# Recognition of YrdN by an antibody Fv

The target is YrdN, a putative bacterial tautomerase.

Target sequence: MPLLRFDLVEGRSDESLAALLDAAHAAMLDAFHVPADDRYQIVNEHPASRMVIKDTGLGIARTANVVVVQVTTRPRPQAQKVDFYARLARYLHERCGVDPADLMVSCVENTDEDWSFGHGRAQFLTGEL

Starting Fv: VH: QVQLQESGPGLVKPSETLSLTCTVSGFSLSSYFWHWVRQAPGKGLEWLGVILDLTFTLYNTPFTSRLTISVDTSKNQFSLKLSSVTAADTAVYYCARSEFDGIDHWGQGTLVTVSS VL: EIVLTQSPDFQSVTPKEKVTITCRASQSVLNYLHWYQQKPDQSPKLLIKHASTLQSGIPSRFSGSGSGTDFTLTINSLEAEDAATYYCQQTWGVPLTFGQGTKLEIK

Folding the sequences together gives this model.
């Protein structure tokens, strides 16, 4: 069920994007223990001037390879979220060459009533899910 | 079948470092969460910390300055080091495994006594 | 830190009776609450995961219920082998925490 939105600077090839999405999906499966087919990913590409990603004084140097990931998910334990941040950084680095300094992640938690997968139905409330 | 076995000295002097190793058989360390839990004589269970993804650790707050959990993948082992021990650190120490939630495998436990 | 308070601390019980042990969390842990049994001189054993999921090999006389802050472990028709100390544990927040334990003895 987690919905992942990726905000990237333009310029990656279709092959590089596919590898990035595959690695992120693997990290999500390993950290959140959801079914393998729970895959909801949206990629948004921007001119570099429209991505202003600072570091909150932490001394993190970003490049044009910056990857911002927003995860919308029902509530998850702190240890699972920390595990996801670590796995995502590692998988994107090892499999896609993304420097960990270029990865920023934000989780947004919602609840059962906040989802409709189609047909105007709230499937977590109807018992369909 | 998964087995966890603690090993290390049963007696440690005050102010020294307590060092324990857990040897894991049956599974790779990369597939699970690996915990240390202790129990002082006659007392309850106290979670010390966990290592996940072979490199990331979470520690119980009182132990953040004294505790190190690490992994040796070549030996399929993970280890505990607790520095500057006192008599309050006398306990049975368990290594343990969880998949995501709930500790489903425990070692036998090893008693470590801190005494001069 | 999420504090788990068990009740009672100690209970002397008669075989075949129904036993209930409660665990109250200082804040909601949703269903991330687990129950363990520890017999004298043994390692803990996971009984119930996620408030109510009975683990493989655990007798069906054990059950768990609750969500949020209030949880119950029930032993329906107690057996002599159930004399042990029982702990709840939460995995919602860090640090992970255990309740103080509930010791059951046979009369």
């Amino acid at each position: 069920m987690p919905l992942l939105r990726f905000d990237l600077v333009e310029g990656r090839s279709d092959e590089s994007l596919a590898a990035l999405l595959d690695a992120a999906h693997a990290a999500m499966l390993d950290a959140f223990h959801v079914p393998a087919d729970d895959r909801y990913q949206i990629v948004n590409e921007h001119p570099a001037s429209r991505m202003v990603i600072k570091d909150t004084g932490l001394g993190i140097a970003r490049t044009a390879n910056v990857v911002v990931v927003q995860v919308t998910t029902r509530p998850r334990p702190q240890a699972q979220k920390v595990d996801f941040y670590a796995r995502l950084a590692r998988y994107l680095h090892e499999r896609c060459g993304v420097d960990p300094a270029d990865l920023m992640v934000s989780c947004v938690e919602n609840t059962d009533e906040d989802w409709s997968f189609g047909h105007g139905r709230a499937q977590f409330l109807t018992g369909e899910l | 079948q998964v087995q966890l076995q603690e090993s290390g000295p049963g007696l440690v002097k005050p102010s020294e470092t307590l060092s324990l190793t857990c040897t894991v058989s049956g599974f790779s360390l990369s597939s699970y969460f690996w915990h240390w839990v202790r129990q002082a004589p006659g007392k309850g269970l106290e979670w010390l910390g966990v290592i996940l993804d072979l490199t990331f650790t979470l520690y119980n707050t009182p132990f953040t300055s004294r505790l190190t959990i690490s992994v040796d993948t070549s030996k399929n082992q993970f280890s505990l080091k607790l520095s500057s021990v006192t008599a309050a650190d006398t306990a049975v120490y368990y290594c343990a495994r969880s998949e995501f939630d709930g500790i489903d495998h425990w070692g036998q436990g090893t008693l470590v006594t801190v005494s001069s | 830190e999420i504090v788990l308070t068990q009740s009672p601390d100690f209970q002397s019980v008669t075989p075949k009776e129904k036993v209930t042990i409660t665990c109250r969390a200082s804040q909601s842990v949703l269903n991330y609450l687990h129950w363990y049994q520890q017999k004298p001189d043994q390692s803990p054993k996971l009984l119930i995961k996620h408030a109510s999921t009975l683990q493989s090999g655990i007798p069906s006389r054990f059950s768990g219920s609750g969500s949020g802050t209030d949880f119950t472990l029930t032993i329906n028709s107690l057996e002599a082998e159930d004399a042990a100390t029982y702990y709840c544990q939460q995995t919602w927040g860090v640090p992970l925490t255990f309740g103080q334990g509930t010791k059951l003895e046979i009369k």

The site is a helix and the loop leading into it, from Pro75 to Arg90, together with His33 on a separate loop. Antibody residues are labelled VH or VL and numbered sequentially along each chain; unlabelled residues belong to YrdN. All structures and outcomes here are computed predictions, unconfirmed by experiment. Each design is compared with the parent sequence, the best variant up to that point.

## 1. VL p.Thr91Tyr

VL Thr91, in CDR-L3, only grazes Pro77. Enlarging it to tyrosine is predicted to be harmless but brings no gain, so the parent sequence stays. The ring merely brushes Pro77 and Ala79, probably burying too little surface to help. Elsewhere, VH Asp53 loses its packing with Arg87, and VH Phe56 with Ala86.

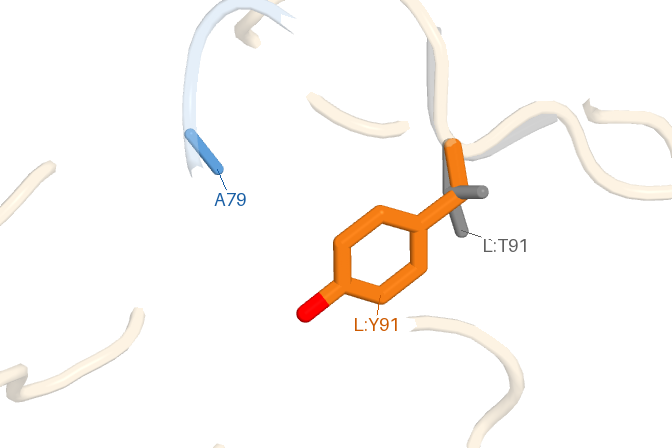
VL p.Thr91Tyr beside Ala79, with the old side chain gray, the new one orange and the target blue. Only one of the repeated predictions is pictured each time, with dashes for its possible hydrogen bonds; the description keeps to bonds found in a majority of the models.

## 2. VH p.Leu52Glu

VH Leu52, in CDR-H2, rests against Asp83 on the helix. Glutamate gives a predicted loss and is dropped. No reliable model of the complex emerges, but replacing a hydrocarbon with a carboxylate beside an aspartate plausibly causes repulsion.

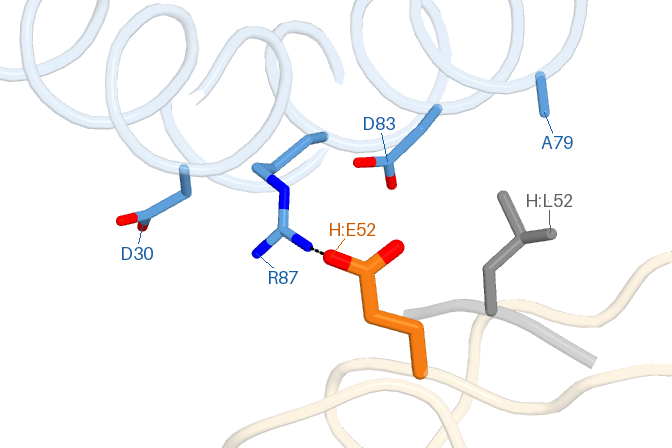
VH p.Leu52Glu with target Asp30, Ala79, Asp83 and Arg87.

## 3. VL p.Leu30Ile

This mutation moves the branch point of a CDR-L1 side chain that lies against Pro75. It is predicted to be harmful, and leucine stays. The binding geometry becomes uncertain; branching next to the backbone may suit this loop poorly, even with hydrophobic character preserved.

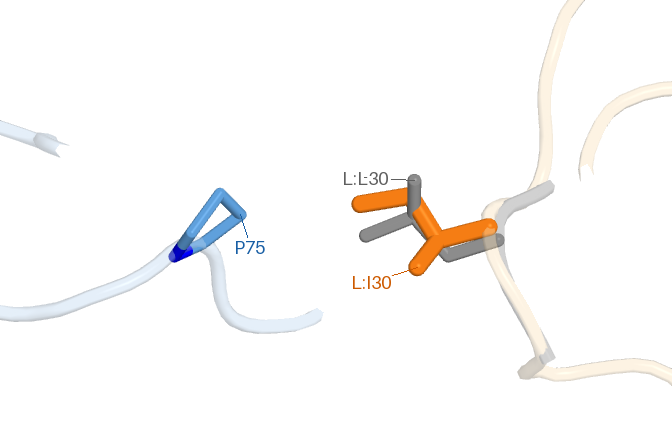
VL p.Leu30Ile next to target Pro75.

## 4. VH p.Asp53Ala

VH Asp53, in CDR-H2, lies against Arg87 and Arg90 and forms salt bridges with them. Trimming it to alanine produces a predicted loss, so the mutation is set aside. The new contacts cannot be assigned, though a methyl group offers the arginines neither charge nor hydrogen bonds, which may matter in this background.

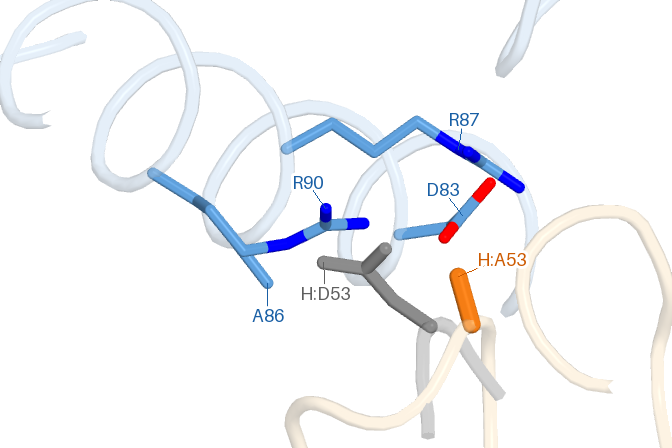
VH p.Asp53Ala with target Asp83, Ala86, Arg87 and Arg90.

## 5. VL p.Gly93Asp

Aspartate replaces a CDR-L3 glycine that makes glancing contact with Gln78. A predicted loss follows, and the parent sequence stands. Without a dependable structure, the cause is unclear. A charge held so close to the backbone might be hard for this interface to accommodate.

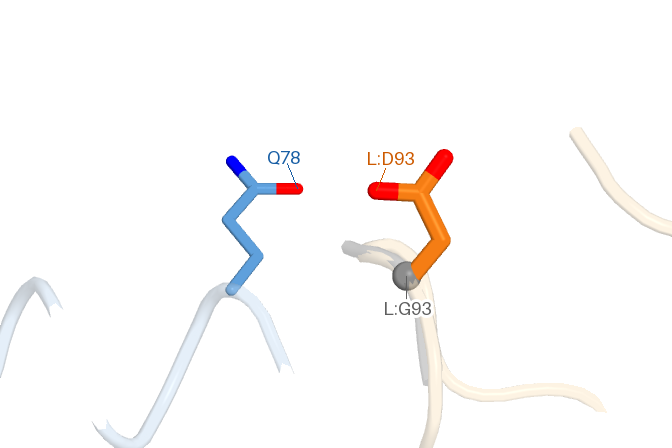
VL p.Gly93Asp beside target Gln78.

## 6. VH p.Phe33Trp

VH Phe33, in CDR-H1, sets its ring against Asp83. Tryptophan is predicted to be helpful, and this design becomes the parent sequence. The indole keeps the Asp83 contact and extends to Ala79 and Gln80, while VH Phe100 also gains packing with Gln80. The larger ring probably helps by covering neighbouring turns of the helix.

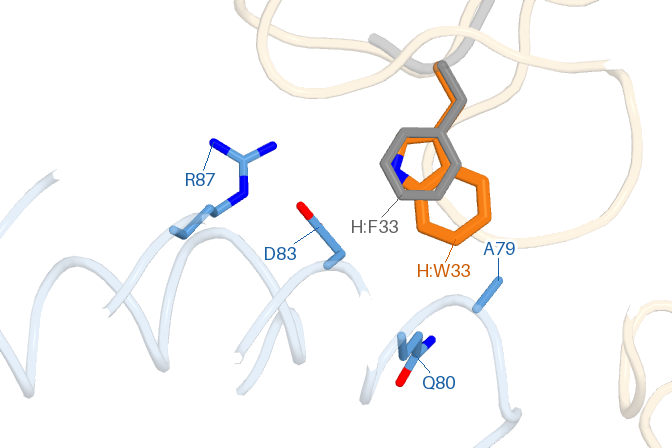
VH p.Phe33Trp with target Ala79, Gln80, Asp83 and Arg87.

## 7. VH p.Phe100Leu and VL p.Tyr32Gln

Two aromatic residues change together: VH Phe100, in CDR-H3, meets His33 and Gln80, and VL Tyr32, in CDR-L1, leans on Pro77. The result is a large predicted loss, and neither mutation is kept. The Fv cannot be placed reliably. Aromatic rings pair well with proline, so losing the tyrosine is a plausible cause, but this design cannot separate the two effects.

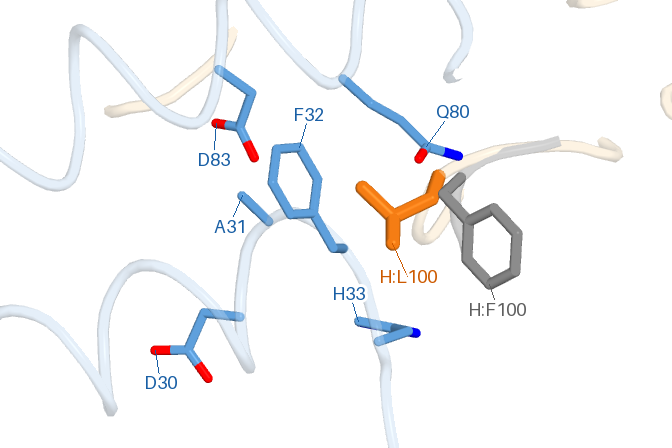
VH p.Phe100Leu with target residues including His33, Gln80 and Asp83.

## 8. VL p.Leu30Thr and VL p.Thr91Asn

VL Leu30 contacts Pro75, while VL Thr91 skims Pro77. Making both more polar is predicted to be very harmful, and the pair is discarded. No trustworthy complex is available to apportion the loss. Like isoleucine in design 3, threonine at VL 30 branches beside the backbone and may disturb the loop, although the asparagine could also contribute.

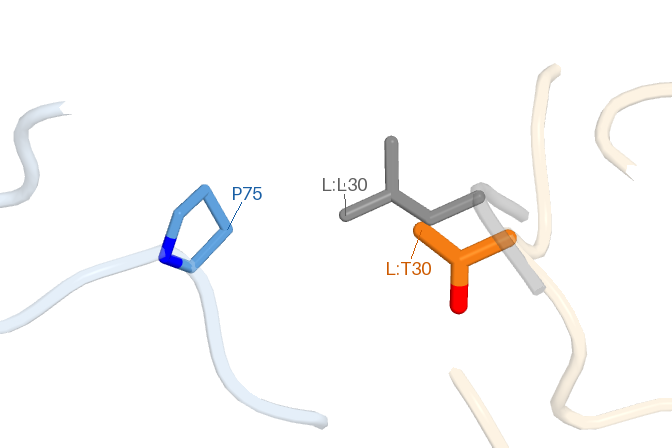
VL p.Leu30Thr near target Pro75.

## 9. VH p.Phe100Gly

Glycine removes the whole side chain that meets His33 and Gln80. The mutation is predicted to be harmless, without improving on the parent sequence, which is retained. VH Gly100 makes a backbone hydrogen bond to Gln80, perhaps offsetting the lost packing. The ring appears dispensable, which shifts suspicion in design 7 toward VL p.Tyr32Gln without settling the matter.

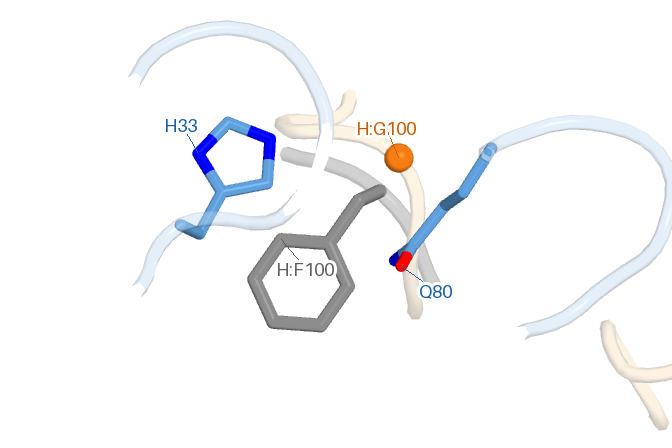
VH p.Phe100Gly with target His33 and Gln80.

## 10. VH p.Asp53Ser

A small, neutral side chain replaces the aspartate paired with Arg87 and Arg90. Neither gain nor loss is predicted, and aspartate stays. VH Ser53 hydrogen-bonds to Arg90, VH Leu52 gains contact with Val82, and VH Phe56 loses its packing with Ala86. The hydroxyl may compensate where alanine could not, or VH Trp33, absent from design 4, may make the interface more forgiving.

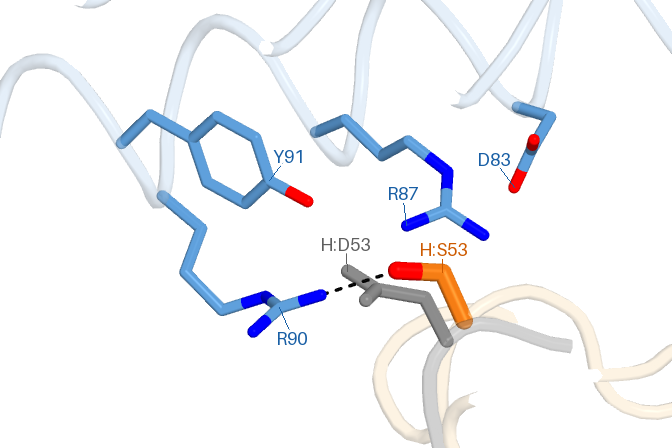
VH p.Asp53Ser with target Asp83, Arg87, Arg90 and Tyr91.

## 11. VL p.Gly93Glu

The glycine at the fringe of Gln78 becomes glutamate. The predicted effect is neutral, and the mutation is not carried forward. VL Glu93 still only grazes Gln78, and VL Val94 loses its packing with Ala79. Negative charge alone therefore seems not to explain design 5; the longer side chain or the changed parent sequence could account for the difference.

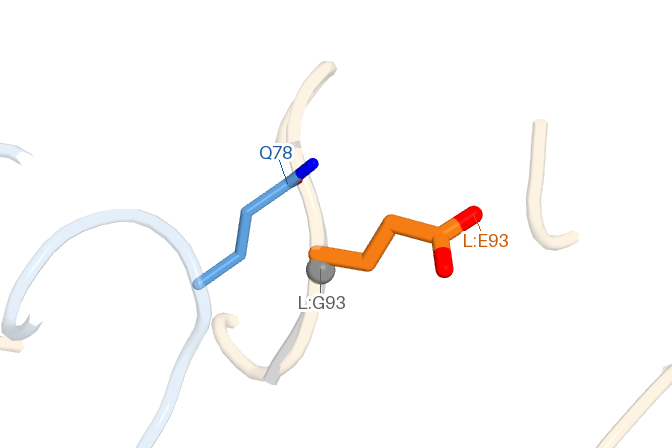
VL p.Gly93Glu next to target Gln78.

## 12. VH p.Asp53Pro and VH p.Glu99Asp

Proline replaces the partner of Arg87 and Arg90, while VH Glu99, which brushes His33 from CDR-H3, is shortened. Together the mutations are predicted to be harmless, with no advantage over the parent sequence, which stays.

VH Pro53 scarcely reaches Arg90, and VH Leu52 loses its packing with Asp83. However, VH Thr55 now settles against Ala86 and Arg87 and hydrogen-bonds to Arg90, and VH Asp99 forms a backbone hydrogen bond with His33. These contacts may make up for the missing salt bridges.

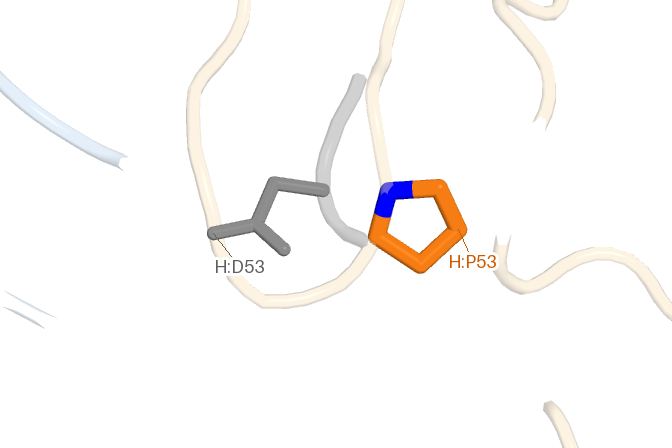
VH p.Asp53Pro, with the previous Fv superimposed on the new pose and no target residue near enough to draw.

## 13. VH p.Phe56Val and VH p.Phe100Glu

In the parent sequence, VH Phe56 of CDR-H2 covers Val82 and Ala86, and VH Phe100 meets His33 and Gln80. Replacing both rings yields a large predicted gain, and both mutations enter the parent sequence.

VH Val56 retains Ala86, and VH Glu100 retains His33. VH Leu52 gains packing with Val82 and VH Asp53 with Ala86, while VL Leu30 loses it with Pro75. The smaller valine may let CDR-H2 sit closer to the helix, and glutamate may suit the polar histidine. Neither mutation is tested alone, so the gain belongs to the pair.

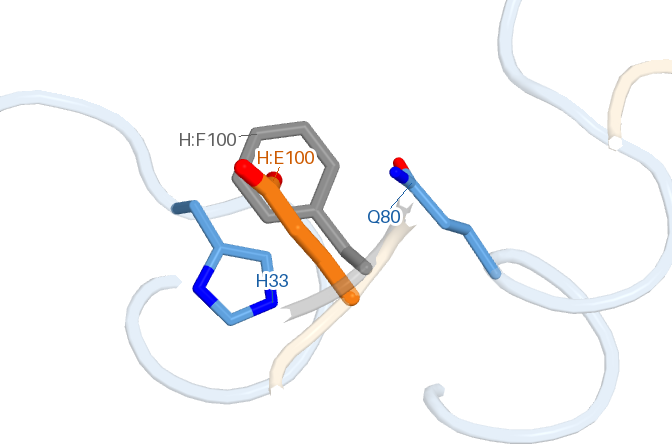
VH p.Phe100Glu with target His33 and Gln80.

## 14. VH p.Glu99Tyr

VH Glu99 has only marginal contact with His33. Tyrosine here is predicted to be helpful and joins the parent sequence. It rests against His33, and VH Ser30 gains a backbone hydrogen bond to Arg87. The aromatic ring probably offers the histidine a broader surface than a flexible acidic side chain does.

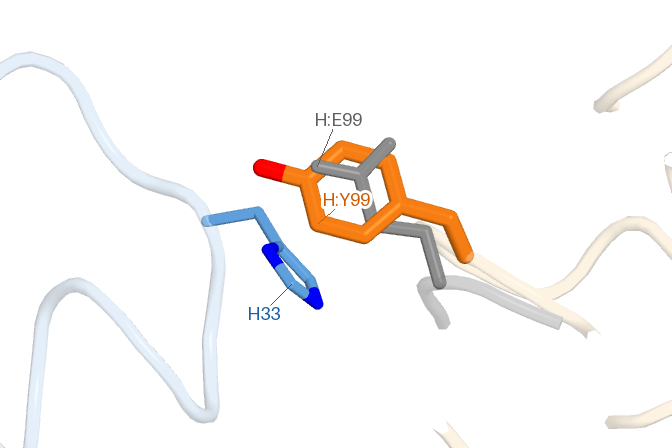
VH p.Glu99Tyr beside target His33.

## 15. VL p.Gly93Thr and VL p.Val94Thr

VL Gly93 lightly touches Gln78, while VL Val94 makes a backbone hydrogen bond to it and lies against Ala79. The double mutation is predicted to be neutral and is not adopted. Both threonines hydrogen-bond to Gln78 and the backbone bond survives, but the Ala79 packing disappears. The new bonds may only repay that loss and the cost of displacing water.

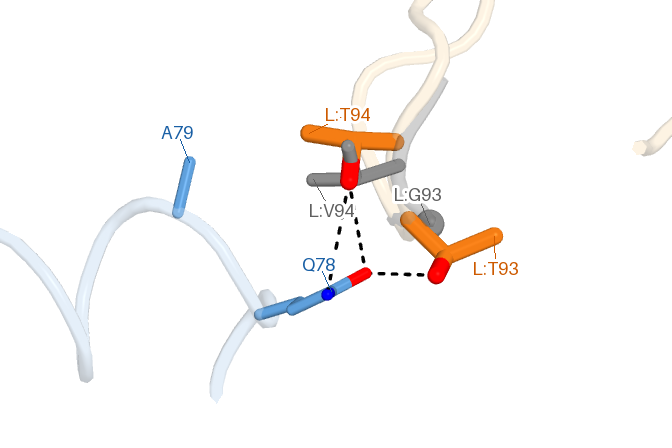
VL p.Gly93Thr and p.Val94Thr with target Gln78 and Ala79.

## 16. VH p.Ser30Thr

This mutation adds a methyl group to the CDR-H1 serine that has a backbone hydrogen bond with Arg87. The prediction is essentially unchanged, and serine remains. VH Thr30 lacks the bond and only skims Arg87, suggesting that this interaction contributes little.

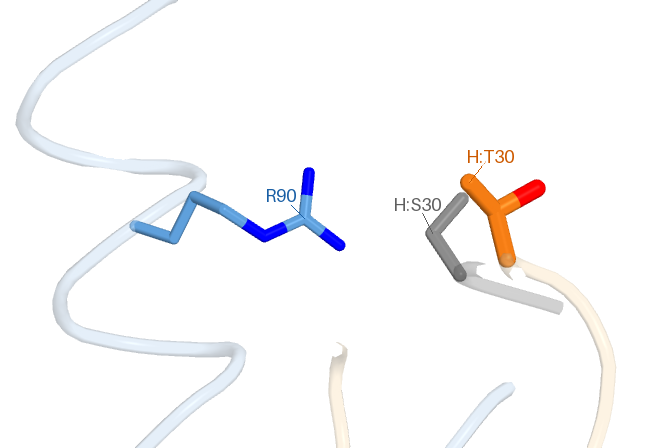
VH p.Ser30Thr near target Arg90.

## 17. VH p.Leu52Tyr

VH Leu52 now lies against both Val82 and Asp83. Tyrosine brings a large predicted loss and is rejected. No reliable arrangement is obtained, but the ring may be too bulky for the space beside the helix. Together with design 2, this suggests a preference for a medium-sized, nonpolar side chain.

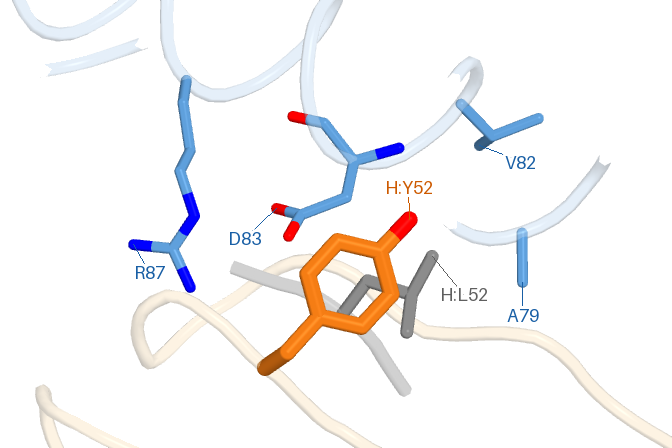
VH p.Leu52Tyr with target Ala79, Val82, Asp83 and Arg87.

## The resulting Fv

Design 14 ranks best overall, with a large predicted gain over the start. It carries VH p.Phe33Trp, p.Phe56Val, p.Glu99Tyr and p.Phe100Glu, leaves VL unchanged, and has a confidently modelled interface.

Final sequence: VH: QVQLQESGPGLVKPSETLSLTCTVSGFSLSSYWWHWVRQAPGKGLEWLGVILDLTVTLYNTPFTSRLTISVDTSKNQFSLKLSSVTAADTAVYYCARSYEDGIDHWGQGTLVTVSS VL: EIVLTQSPDFQSVTPKEKVTITCRASQSVLNYLHWYQQKPDQSPKLLIKHASTLQSGIPSRFSGSGSGTDFTLTINSLEAEDAATYYCQQTWGVPLTFGQGTKLEIK

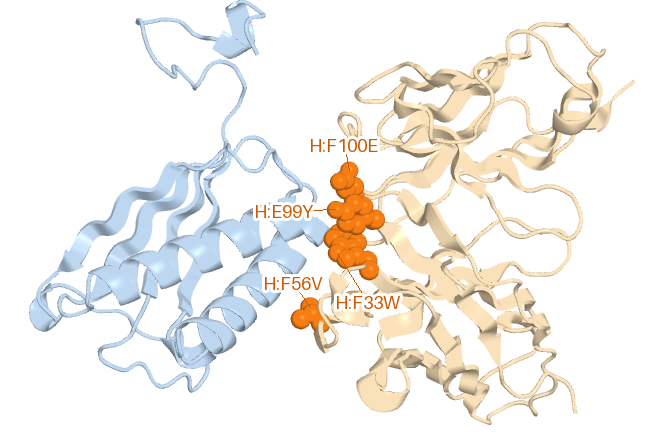
The whole final complex, with YrdN pale blue, the Fv pale orange and side chains that differ from the start as orange spheres.

## What YrdN asks of a binder

Along the helix, the predictions favor nonpolar side chains of well-matched size. Tryptophan at VH 33 spans Ala79, Gln80 and Asp83, and hydrogen-bonds to Asp83 in the final model. Leucine at VH 52 covers Val82 and Asp83. Valine at VH 56 meets Ala86 and is favored in combination with glutamate at VH 100, which joins the preferred tyrosine at VH 99 against His33. Aspartate at VH 53 complements Arg87 and Arg90, though neutral hydrogen-bonding groups appear able to substitute in designs carrying VH Trp33.

At the Pro75–Pro77 loop, the modelled contacts are aromatic, from VL Tyr32 and VL Trp92, while VL Trp92 and VL Val94 hold Gln78 through backbone hydrogen bonds. VH Leu58 lies on Ala79 and Val82, and VH Asp101 bonds to Gln80; like VL Trp92, neither is varied, so their importance is untested.

The predictions argue against glutamate or tyrosine at VH 52 and, at least in the starting background, against isoleucine at VL 30, alanine at VH 53 and aspartate at VL 93. Polar replacements at VL 30 and VL 32 also warrant caution, although that evidence comes from double mutations. Added hydrogen bonds to Gln78 bring no net benefit; the predicted gains instead accompany new packing against the helix and His33.